The surface that the binder covered on its target, a PKD domain-containing protein from Intrasporangiaceae, was a patch of short strands and neighbouring loops, with hydrophobic side chains set among polar and positively charged ones. The binder was a 74-residue minibinder that met this patch mainly with its own strands. All structures and binding outcomes described here came from computation, and none was measured.

Target sequence: MNVGSTCLPQMVPGAAPMPTVEMIVEAFHRTAWAKASISTQPKGNTTLVGLKTFYAAQWAGKGFEPGEIDSIDPATMFGFNVEIRPRLESFIYRFGDGSSFGPRTSTGGVYPDGDVVHAYARPGRYDTYVDVTFGAQFRINGGAWVDIPDKVTVRQPSTTVTVREAKGVLVNH

Starting binder sequence: MELIEVIIKRFKNKKDLEELLNEVLKGRTIKKVEYEEDEDGSVLKVYFTNGEEVFINLMPIDEDTIKVIIFIWK

Backbone model:
């Protein structure tokens, strides 16, 4: 079923206009979403073939993080106070070699307990990033939160990881 | 530039760590140093005038133990 054109909360002939679900979905798409950046361990964007590399994602920059409330100008909503609250649906970590981890809500971690871990099979330079899927909820005039029947997936800024081969290299433990 | 050595060790004795750091850094002239850190650890990147580089990752594990990963490049 499409995002409906059903007015909320009432459908009464001759009543004043109400925000529609379609208007709210459109506002959700215009929300200025926070960006998530990746960090790695070992640090310095350098690792080895076969070495477990730990990934973490952190919210950075401007925009609405999951749970932050965006209040929509009432003039665009027939005078109603519409609030939109982004929700994290998932991350997919893309390691740049065709592999991925997710969908998950984990922000990753570090040695030894981090859950987002990858070891590269080949030397090279890999653009790594997360794809974030956002949902959202809305409410009108401080009422109950209602799920918005739409989601958006946004590719986040990449980090280049340089992977070197250890073949013929002395490894001291 | 070619990776020639990797050292991956845990240290409980700070003097032993100092000996290792001195050994991997001695005998060359430093061109520049770069430093990066976050909540979970740090990397010190040392660039020498002869084109060699030593990257030192310091990863505290607990109050007595630090894990160290050193990449040595020529």
């Amino acid at each position: 079923m499409n995002v409906g054109s059903t007015c909320l909360p009432q459908m009464v002939p001759g009543a004043a206009p109400m925000p529609t679900v379609e208007m709210i979905v459109e506002a959700f798409h215009r929300t200025a979403w926070a960006k998530a950046s990746i960090s790695t361990q070992p640090k310095g964007n350098t690792t080895l073939v076969g070495l477990k590399t730990f990934y973490a994602a952190q919210w950075a920059g401007k925009g609405f993080e999951p749970g932050e409330i965006d209040s929509i100008d009432p003039a665009t909503m027939f005078g109603f106070n519409v609030e939109i609250r982004p929700r994290l649906e998932s991350f997919i970590y893309r390691f740049g070699d065709g592999s991925s981890f997710g969908p998950r809500t984990s922000t990753g971690g570090v040695y030894p307990d981090g859950d987002v871990v990858h070891a590269y099979a080949r030397p090279g330079r890999y653009d790594t990033y997360v794809d974030v899927t956002f949902g959202a909820q809305f409410r009108i005039n401080g009422g109950a939160w209602v799920d918005i029947p739409d989601k958006v997936t946004v590719r986040q800024p990449s980090t280049t990881v340089t992977v070197r081969e250890a073949k013929g290299v002395l490894v001291n433990h | 530039m070619e990776l020639i050595e990797v050292i991956i060790k845990r240290f409980k004795n700070k003097k032993d760590l100092e000996e290792l750091l001195n050994e991997v850094l001695k005998g060359r002239t430093i061109k520049k140093v770069e430093y990066e850190e976050d909540e979970d650890g740090s990397v010190l990147k040392v660039y020498f005038t002869n084109g060699e580089e030593v990257f030192i990752n310091l990863m505290p594990i607990d109050e007595d133990t630090i894990k160290v990963i050193i990449f040595i490049w020529k």

In the starting model, the binder's Leu3, Val6 and Phe71 gathered around the target's Leu48, while its Asp38 formed a salt bridge with the target's Lys43. Each design was made from the current lead, initially this starting sequence, and compared with it.

W73F was predicted to be beneficial and became the current lead. In the binder's fifth strand, Trp73 had rested against the target's Thr46 and Arg164, and the smaller phenylalanine kept only Arg164. Elsewhere, binder Glu2 gained a salt bridge to Arg164, Leu3 reached target Lys167, and Phe71 reached target Leu51. The smaller ring may have let the surrounding side chains settle more closely.

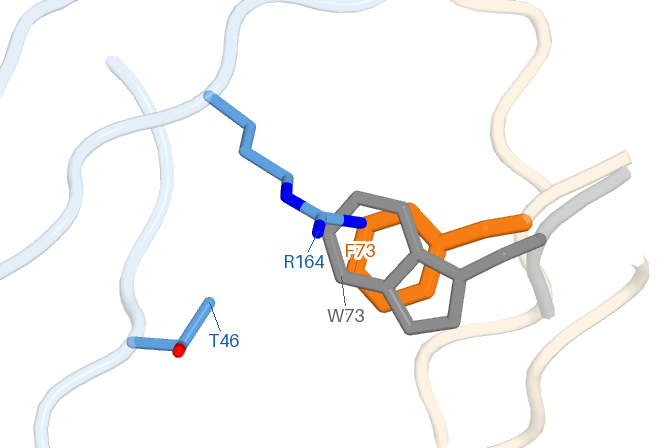
W73F beside target Thr46 and Arg164, with the old side chain in gray, the new one in orange and target residues in blue. Only one of the repeated predictions is pictured each time, with dashes for its possible hydrogen bonds; the text goes by what most predictions agree on, which may be fewer bonds.

F71Y ranked far lower and was discarded. Phe71, in the same strand, had nestled among the target's Pro42, Thr46, Thr47, Leu48 and Leu51. With tyrosine, the model could not place the binder reliably, so there were no new contacts to inspect. A plausible inference is that this largely nonpolar pocket accommodated the added hydroxyl poorly.

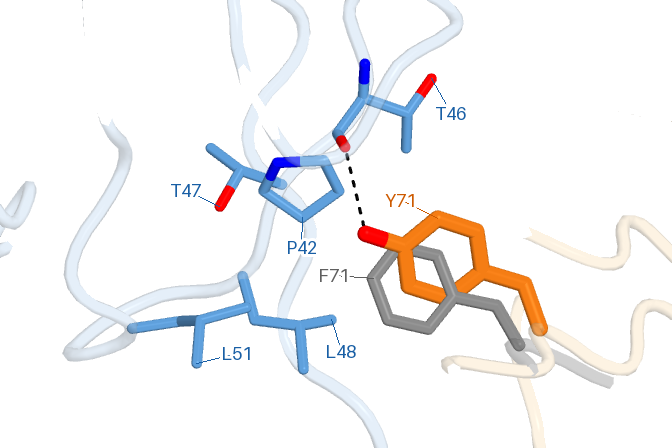
F71Y with target Pro42, Thr46, Thr47, Leu48 and Leu51.

The calculation treated E53A/F55M/M59L as neutral, leaving the lead unchanged. All three substitutions lay in the binder's fourth strand. Alanine gave up the salt bridge from Glu53 to target Arg164, while Met55 and Leu59 preserved their predecessors' contacts with target Thr46 and Gln41, respectively. Binder Glu2 also switched from Arg164 to Lys167. The salt bridges to Arg164 therefore looked dispensable, at least in this combination.

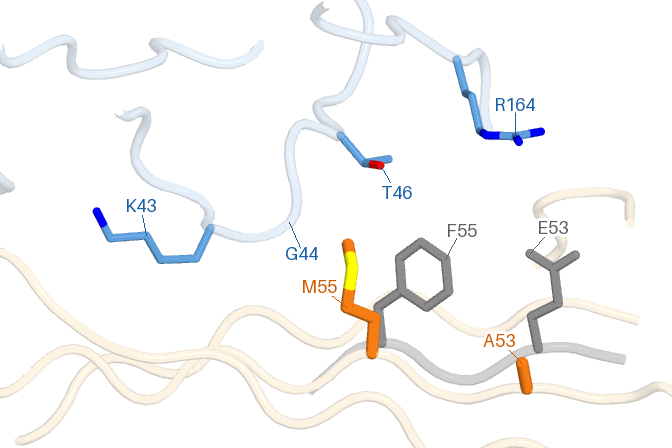
F55M and E53A near target Lys43, Gly44, Thr46 and Arg164.

E36K/K45N/F71L was far less likely to bind, by the model, and was dropped. In the lead, binder Glu36 had only grazed target Lys43 and Gly44, Lys45 had hydrogen-bonded to the Gly44 backbone, and Phe71 had filled its pocket. No dependable arrangement emerged for the new complex. Placing a positive charge near Lys43, shortening a hydrogen-bond donor and shrinking the pocket residue could each have contributed.

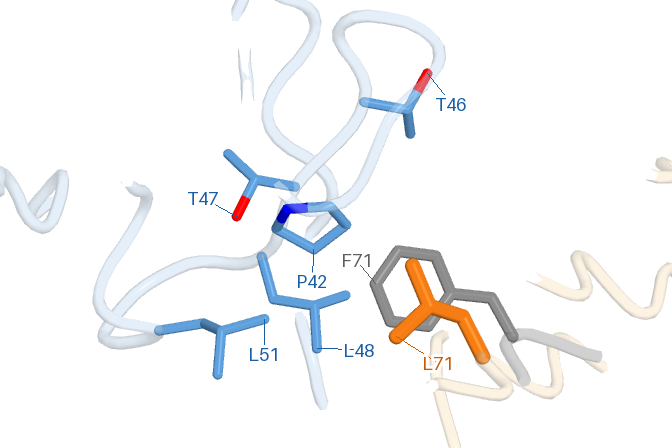
F71L among target Pro42, Thr46, Thr47, Leu48 and Leu51.

V6L ranked level with the current lead and was not kept. In the binder's first strand, valine had touched target Leu48 and Val169, whereas leucine touched only Leu48. Binder Leu3 picked up Leu48 and Ala166 but left Lys167, Ile4 left Ala166, and Glu2 lost its salt bridge. The longer side chain seemed to redistribute the packing without a net gain.

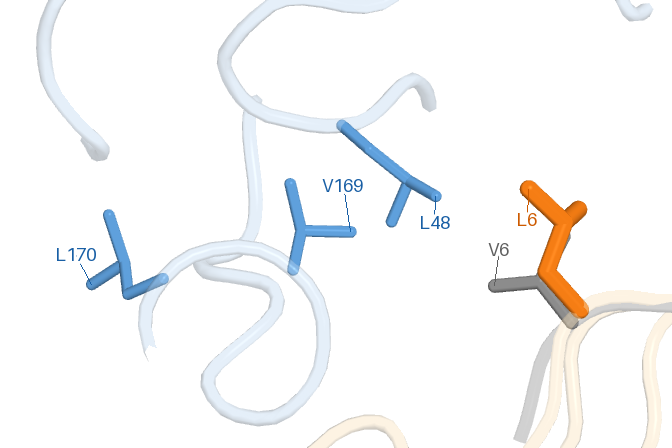
V6L alongside target Leu48, Val169 and Leu170.

R10E was also predicted to be neutral and was set aside. Arg10, further along the first strand, had lain against target Tyr111 and formed a hydrogen bond with it. Glutamate made no lasting contact with the target. That even a charge reversal was tolerated suggested that the arginine's interaction contributed little.

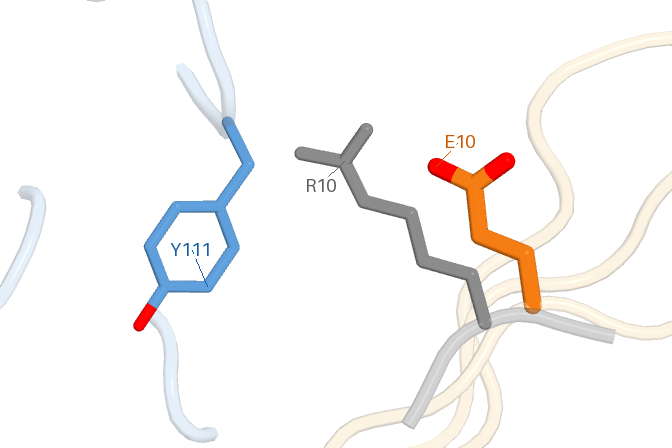
R10E near target Tyr111.

E2Q/D38E was predicted to bind worse, so the lead stood. The uncharged Gln2 could not maintain a salt bridge to target Arg164 and merely brushed that residue and Lys167. In the binder's second strand, Glu38 retained the bridge to target Lys43, and binder Asp40 added another. Removing an acid from a basic patch may have hurt, but the Glu2 bridge had disappeared before at no cost, so the contacts did not clearly explain the decline.

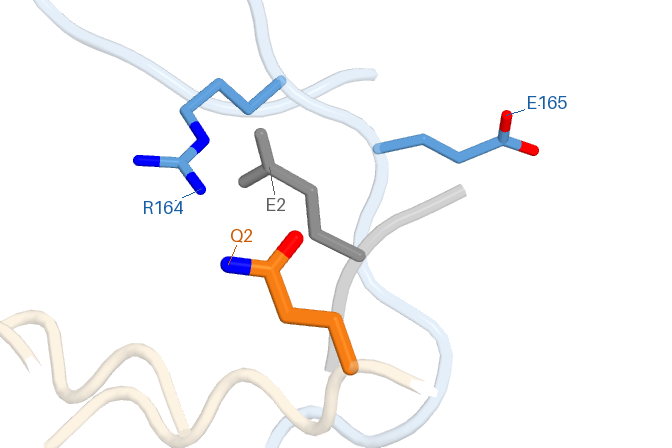
E2Q next to target Arg164 and Glu165.

E39K/K45M/K67F was favored by the calculation and took over as the current lead. Binder position 39, in a loop, had no persistent target contact with either side chain. Met45, in the third strand, still lay against target Gly44 but lacked the lysine's hydrogen bond. Phe67, in the fifth strand, took over a lysine's contact with target Tyr111. Nonpolar side chains cost less to bury than charged ones, and phenylalanine can pair well with a tyrosine ring, but no single substitution could be credited.

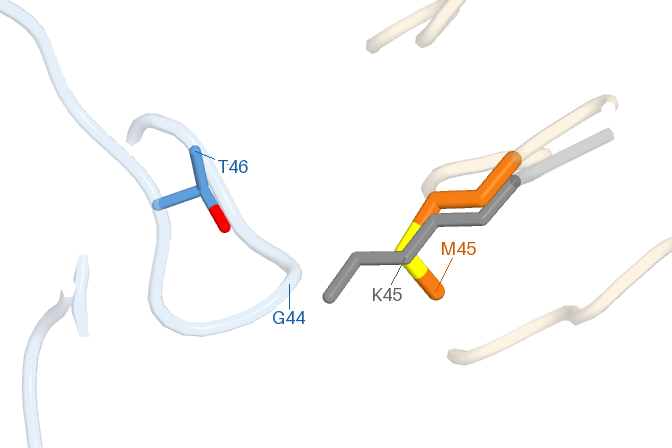
K45M beside target Gly44 and Thr46.

M59S ranked higher and was carried forward. Methionine had simply leaned on target Gln41, whereas serine formed a hydrogen bond with it. Binder Phe67 now reached Gln41 too, while Arg10 lost its hydrogen bond to target Tyr111. A small polar residue probably both complemented the glutamine's amide and made room for the nearby ring. Leucine, tried here earlier in a neutral combination, had offered only the same kind of contact as methionine.

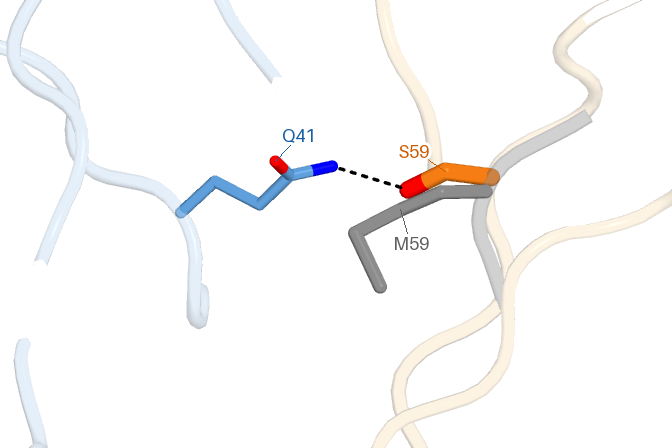
M59S with target Gln41.

F71Y, made on this newer lead, was strongly disfavored by the calculation and was rejected. This time the contacts could be inspected. Tyrosine kept target Pro42, Leu48 and Leu51, exchanged Thr47 for Thr46, and hydrogen-bonded to the Thr46 backbone. Meanwhile, binder Ile4 came away from target Leu48, Arg164 and Glu165. Fitting the hydroxyl may have strained the interface, a reminder that a new hydrogen bond need not improve a design.

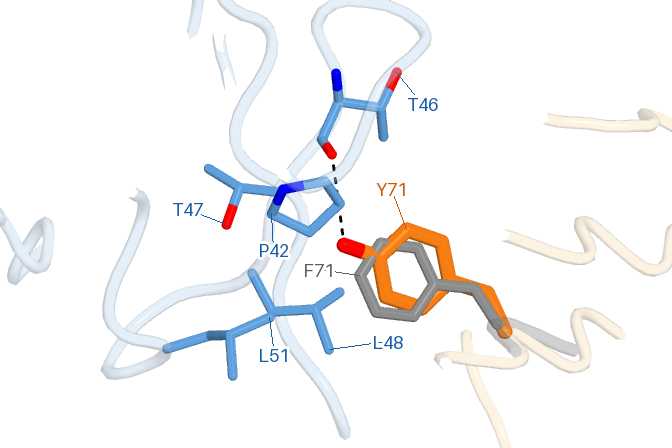
F71Y in the site formed by target Pro42, Thr46, Thr47, Leu48 and Leu51.

With F71M, predicted binding was essentially unchanged, and the lead was retained. Methionine held on to target Pro42 and Leu48 but lost Thr47 and Leu51. Binder Phe73 gained a contact with Leu48, and binder Ile4 and Ile8 formed backbone hydrogen bonds with target Gly168 and Val171, respectively. These gains may have offset the emptier pocket.

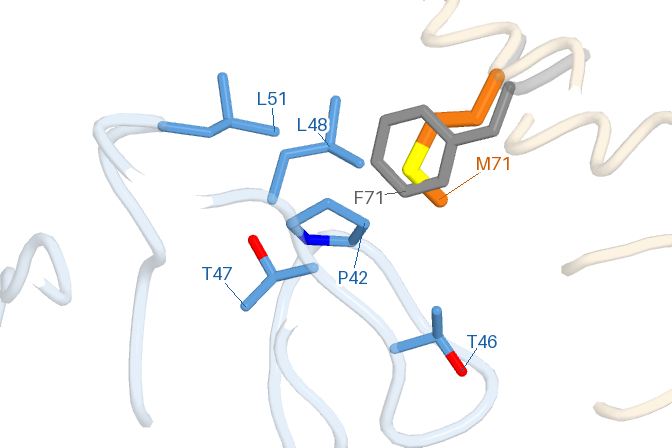
F71M surrounded by target Pro42, Thr46, Thr47, Leu48 and Leu51.

D16E made no appreciable difference in the model and was not adopted. Position 16 lay in the binder's helix, where neither acid engaged the target consistently. A conservative substitution away from the interface had little to act on.

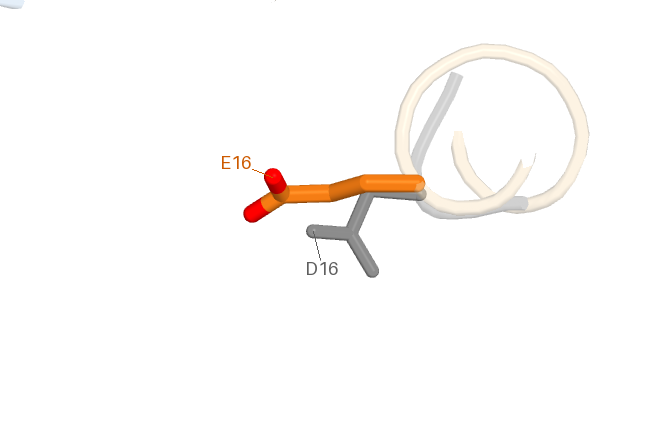
D16E, with no target residue close enough to be drawn.

I4K was predicted to be neutral, and the lead stayed as it was. In the binder's first strand, Ile4 had contacted target Leu48, Arg164, Glu165 and Ala166. Lysine sustained none of these contacts, and binder Glu2 lost its bridge to Arg164. The contacts did not explain why so much could be given up without penalty.

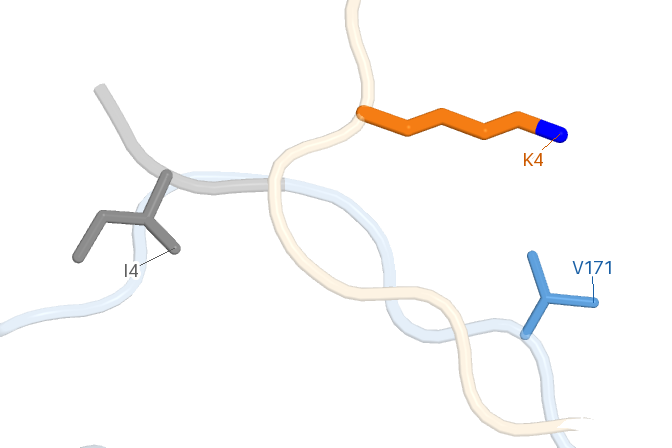
I4K near target Val171, with the old binder laid onto the new pose.

R10I ranked neither higher nor lower and was left behind. Isoleucine rested against target Tyr111 just as arginine had in the lead. Together with the glutamate result, this suggested that binder position 10 was largely indifferent to side-chain chemistry.

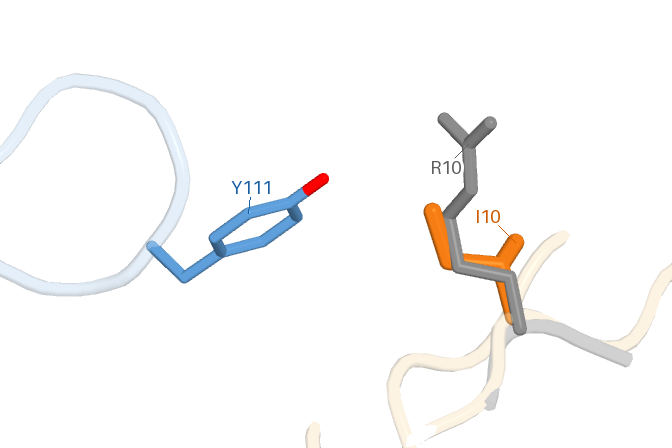
R10I beside target Tyr111.

F71L on its own came out neutral in the calculation and was not retained. Like methionine, leucine kept target Pro42 and Leu48 and lost Thr47 and Leu51, while binder Phe73 again picked up Leu48. The pocket evidently tolerated a nonaromatic hydrophobic residue. The steep fall predicted for E36K/K45N/F71L may thus have come from the other substitutions or the combination, although that design was built on an earlier lead.

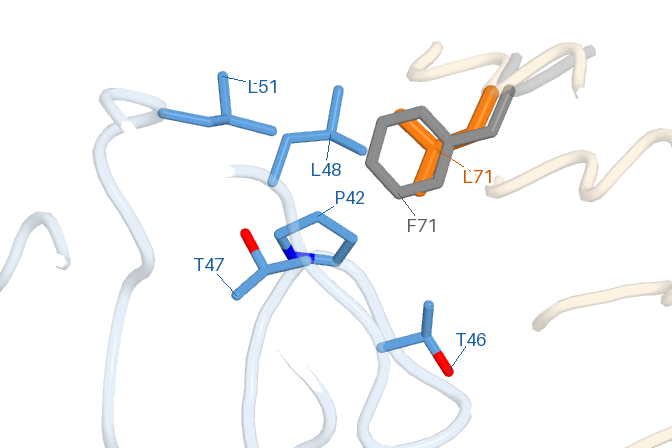
F71L with target Pro42, Thr46, Thr47, Leu48 and Leu51.

G41Q/F73N was predicted to be deleterious and was abandoned. Binder Gly41, in the third strand, had scarcely reached target Lys43. The glutamine replacing it contacted the target's Gln41 and Lys43 and hydrogen-bonded to the Thr40 backbone. Asn73, however, kept little of the phenylalanine's contact with target Arg164, and binder Glu2 and Ile4 lost contacts nearby. Removing the ring may have outweighed the gains, though losing a flexible glycine could also have been costly.

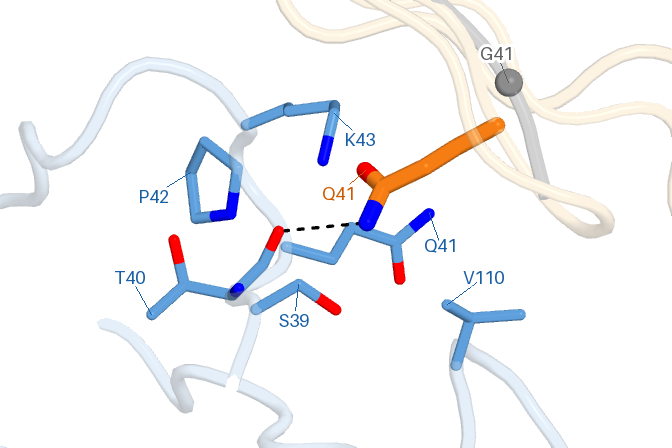
G41Q near target Ser39, Thr40, Gln41, Pro42, Lys43 and Val110.

I4K/V6L was more likely to bind, by the model, and became the current lead. Lys4 gave up the isoleucine's packing and only skimmed target Val169, while Leu6 kept target Leu48 and added Val171. Binder Leu3 gained Leu48 and Ala166, and Phe71 gained Thr46, although Glu2 lost its salt bridge. Each substitution had been neutral alone, V6L on an earlier lead. Releasing position 4 may have let the first strand settle with both leucines against the target.

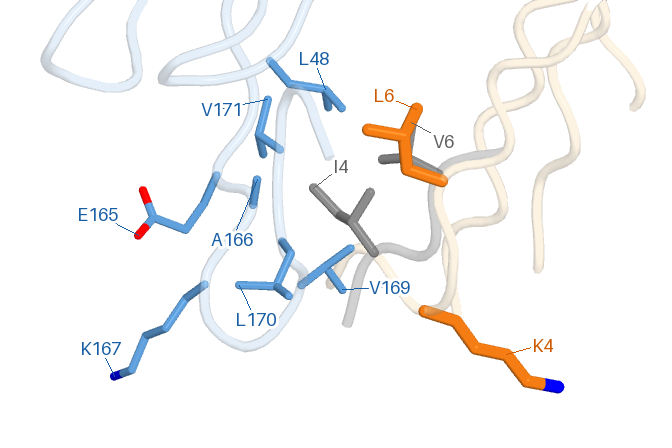
I4K/V6L alongside target Leu48, Ala166, Val169, Leu170 and Val171.

V43K/F67Y/F71M was predicted to bind much worse and was discarded. The lysine replacing binder Val43, in the third strand, still contacted the target's Lys43 and added a hydrogen bond to its backbone, but brought like charges together. Tyr67 kept target Gln41 and Tyr111, while Met71 retained only Pro42 and Leu48 of the pocket. Since F71M alone had been neutral on the previous lead, charge repulsion or the added hydroxyl were plausible causes, but neither was isolated.

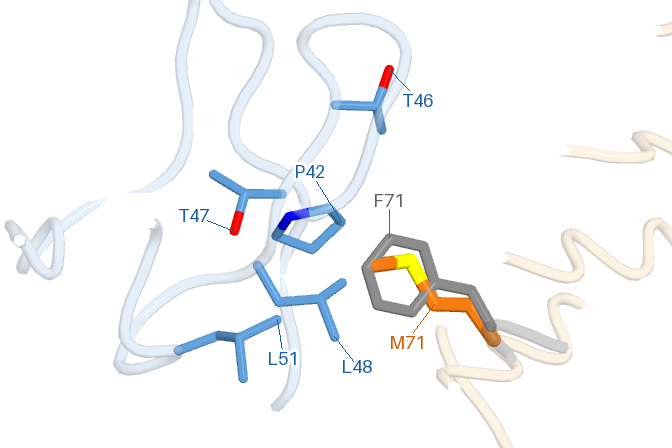
F71M beside target Pro42, Thr46, Thr47, Leu48 and Leu51.

The best design overall carried I4K/V6L/E39K/K45M/M59S/K67F/W73F. It ranked far above the starting binder, and its interface was modelled with confidence.

Final binder sequence: MELKELIIKRFKNKKDLEELLNEVLKGRTIKKVEYEEDKDGSVLMVYFTNGEEVFINLSPIDEDTIFVIIFIFK

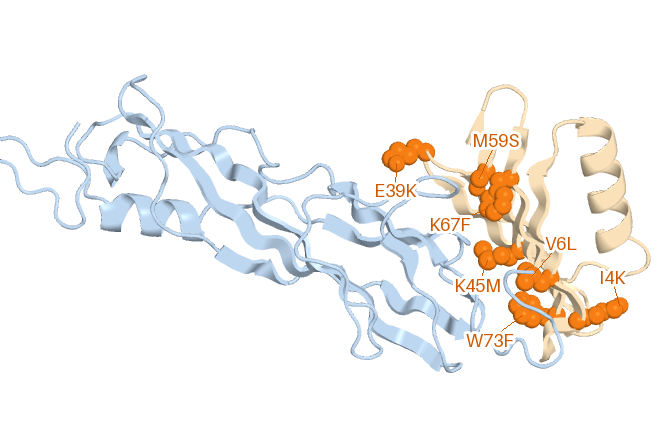
The whole final complex, with the target in pale blue, the binder in pale orange and side chains that differ from the start as orange spheres.

Taken together, the predictions favored a hydrophobic cluster around target Leu48, supplied by binder Leu3, Leu6, Phe71 and Phe73, with Leu6 paying off only alongside Lys4. At binder position 71, phenylalanine filled the pocket most fully, leucine and methionine were tolerated as single substitutions, and tyrosine was the residue to avoid. Position 73 preferred phenylalanine to tryptophan against target Arg164, and position 59 preferred a small hydrogen-bonding serine to methionine against target Gln41. Nonpolar Met45 at target Gly44 and Phe67 at target Tyr111 were favored as part of a combination, while binder positions 10 and 16 were permissive.

Near target Lys43, the best design kept the acidic Asp38 and the small hydrophobic Val43. The predictions argued tentatively against lysine at binder positions 36 or 43 and asparagine at 73, each seen only in a disfavored combination. Overall, they favored well-fitted nonpolar packing, with polar groups added only where they suited the target without disturbing that fit.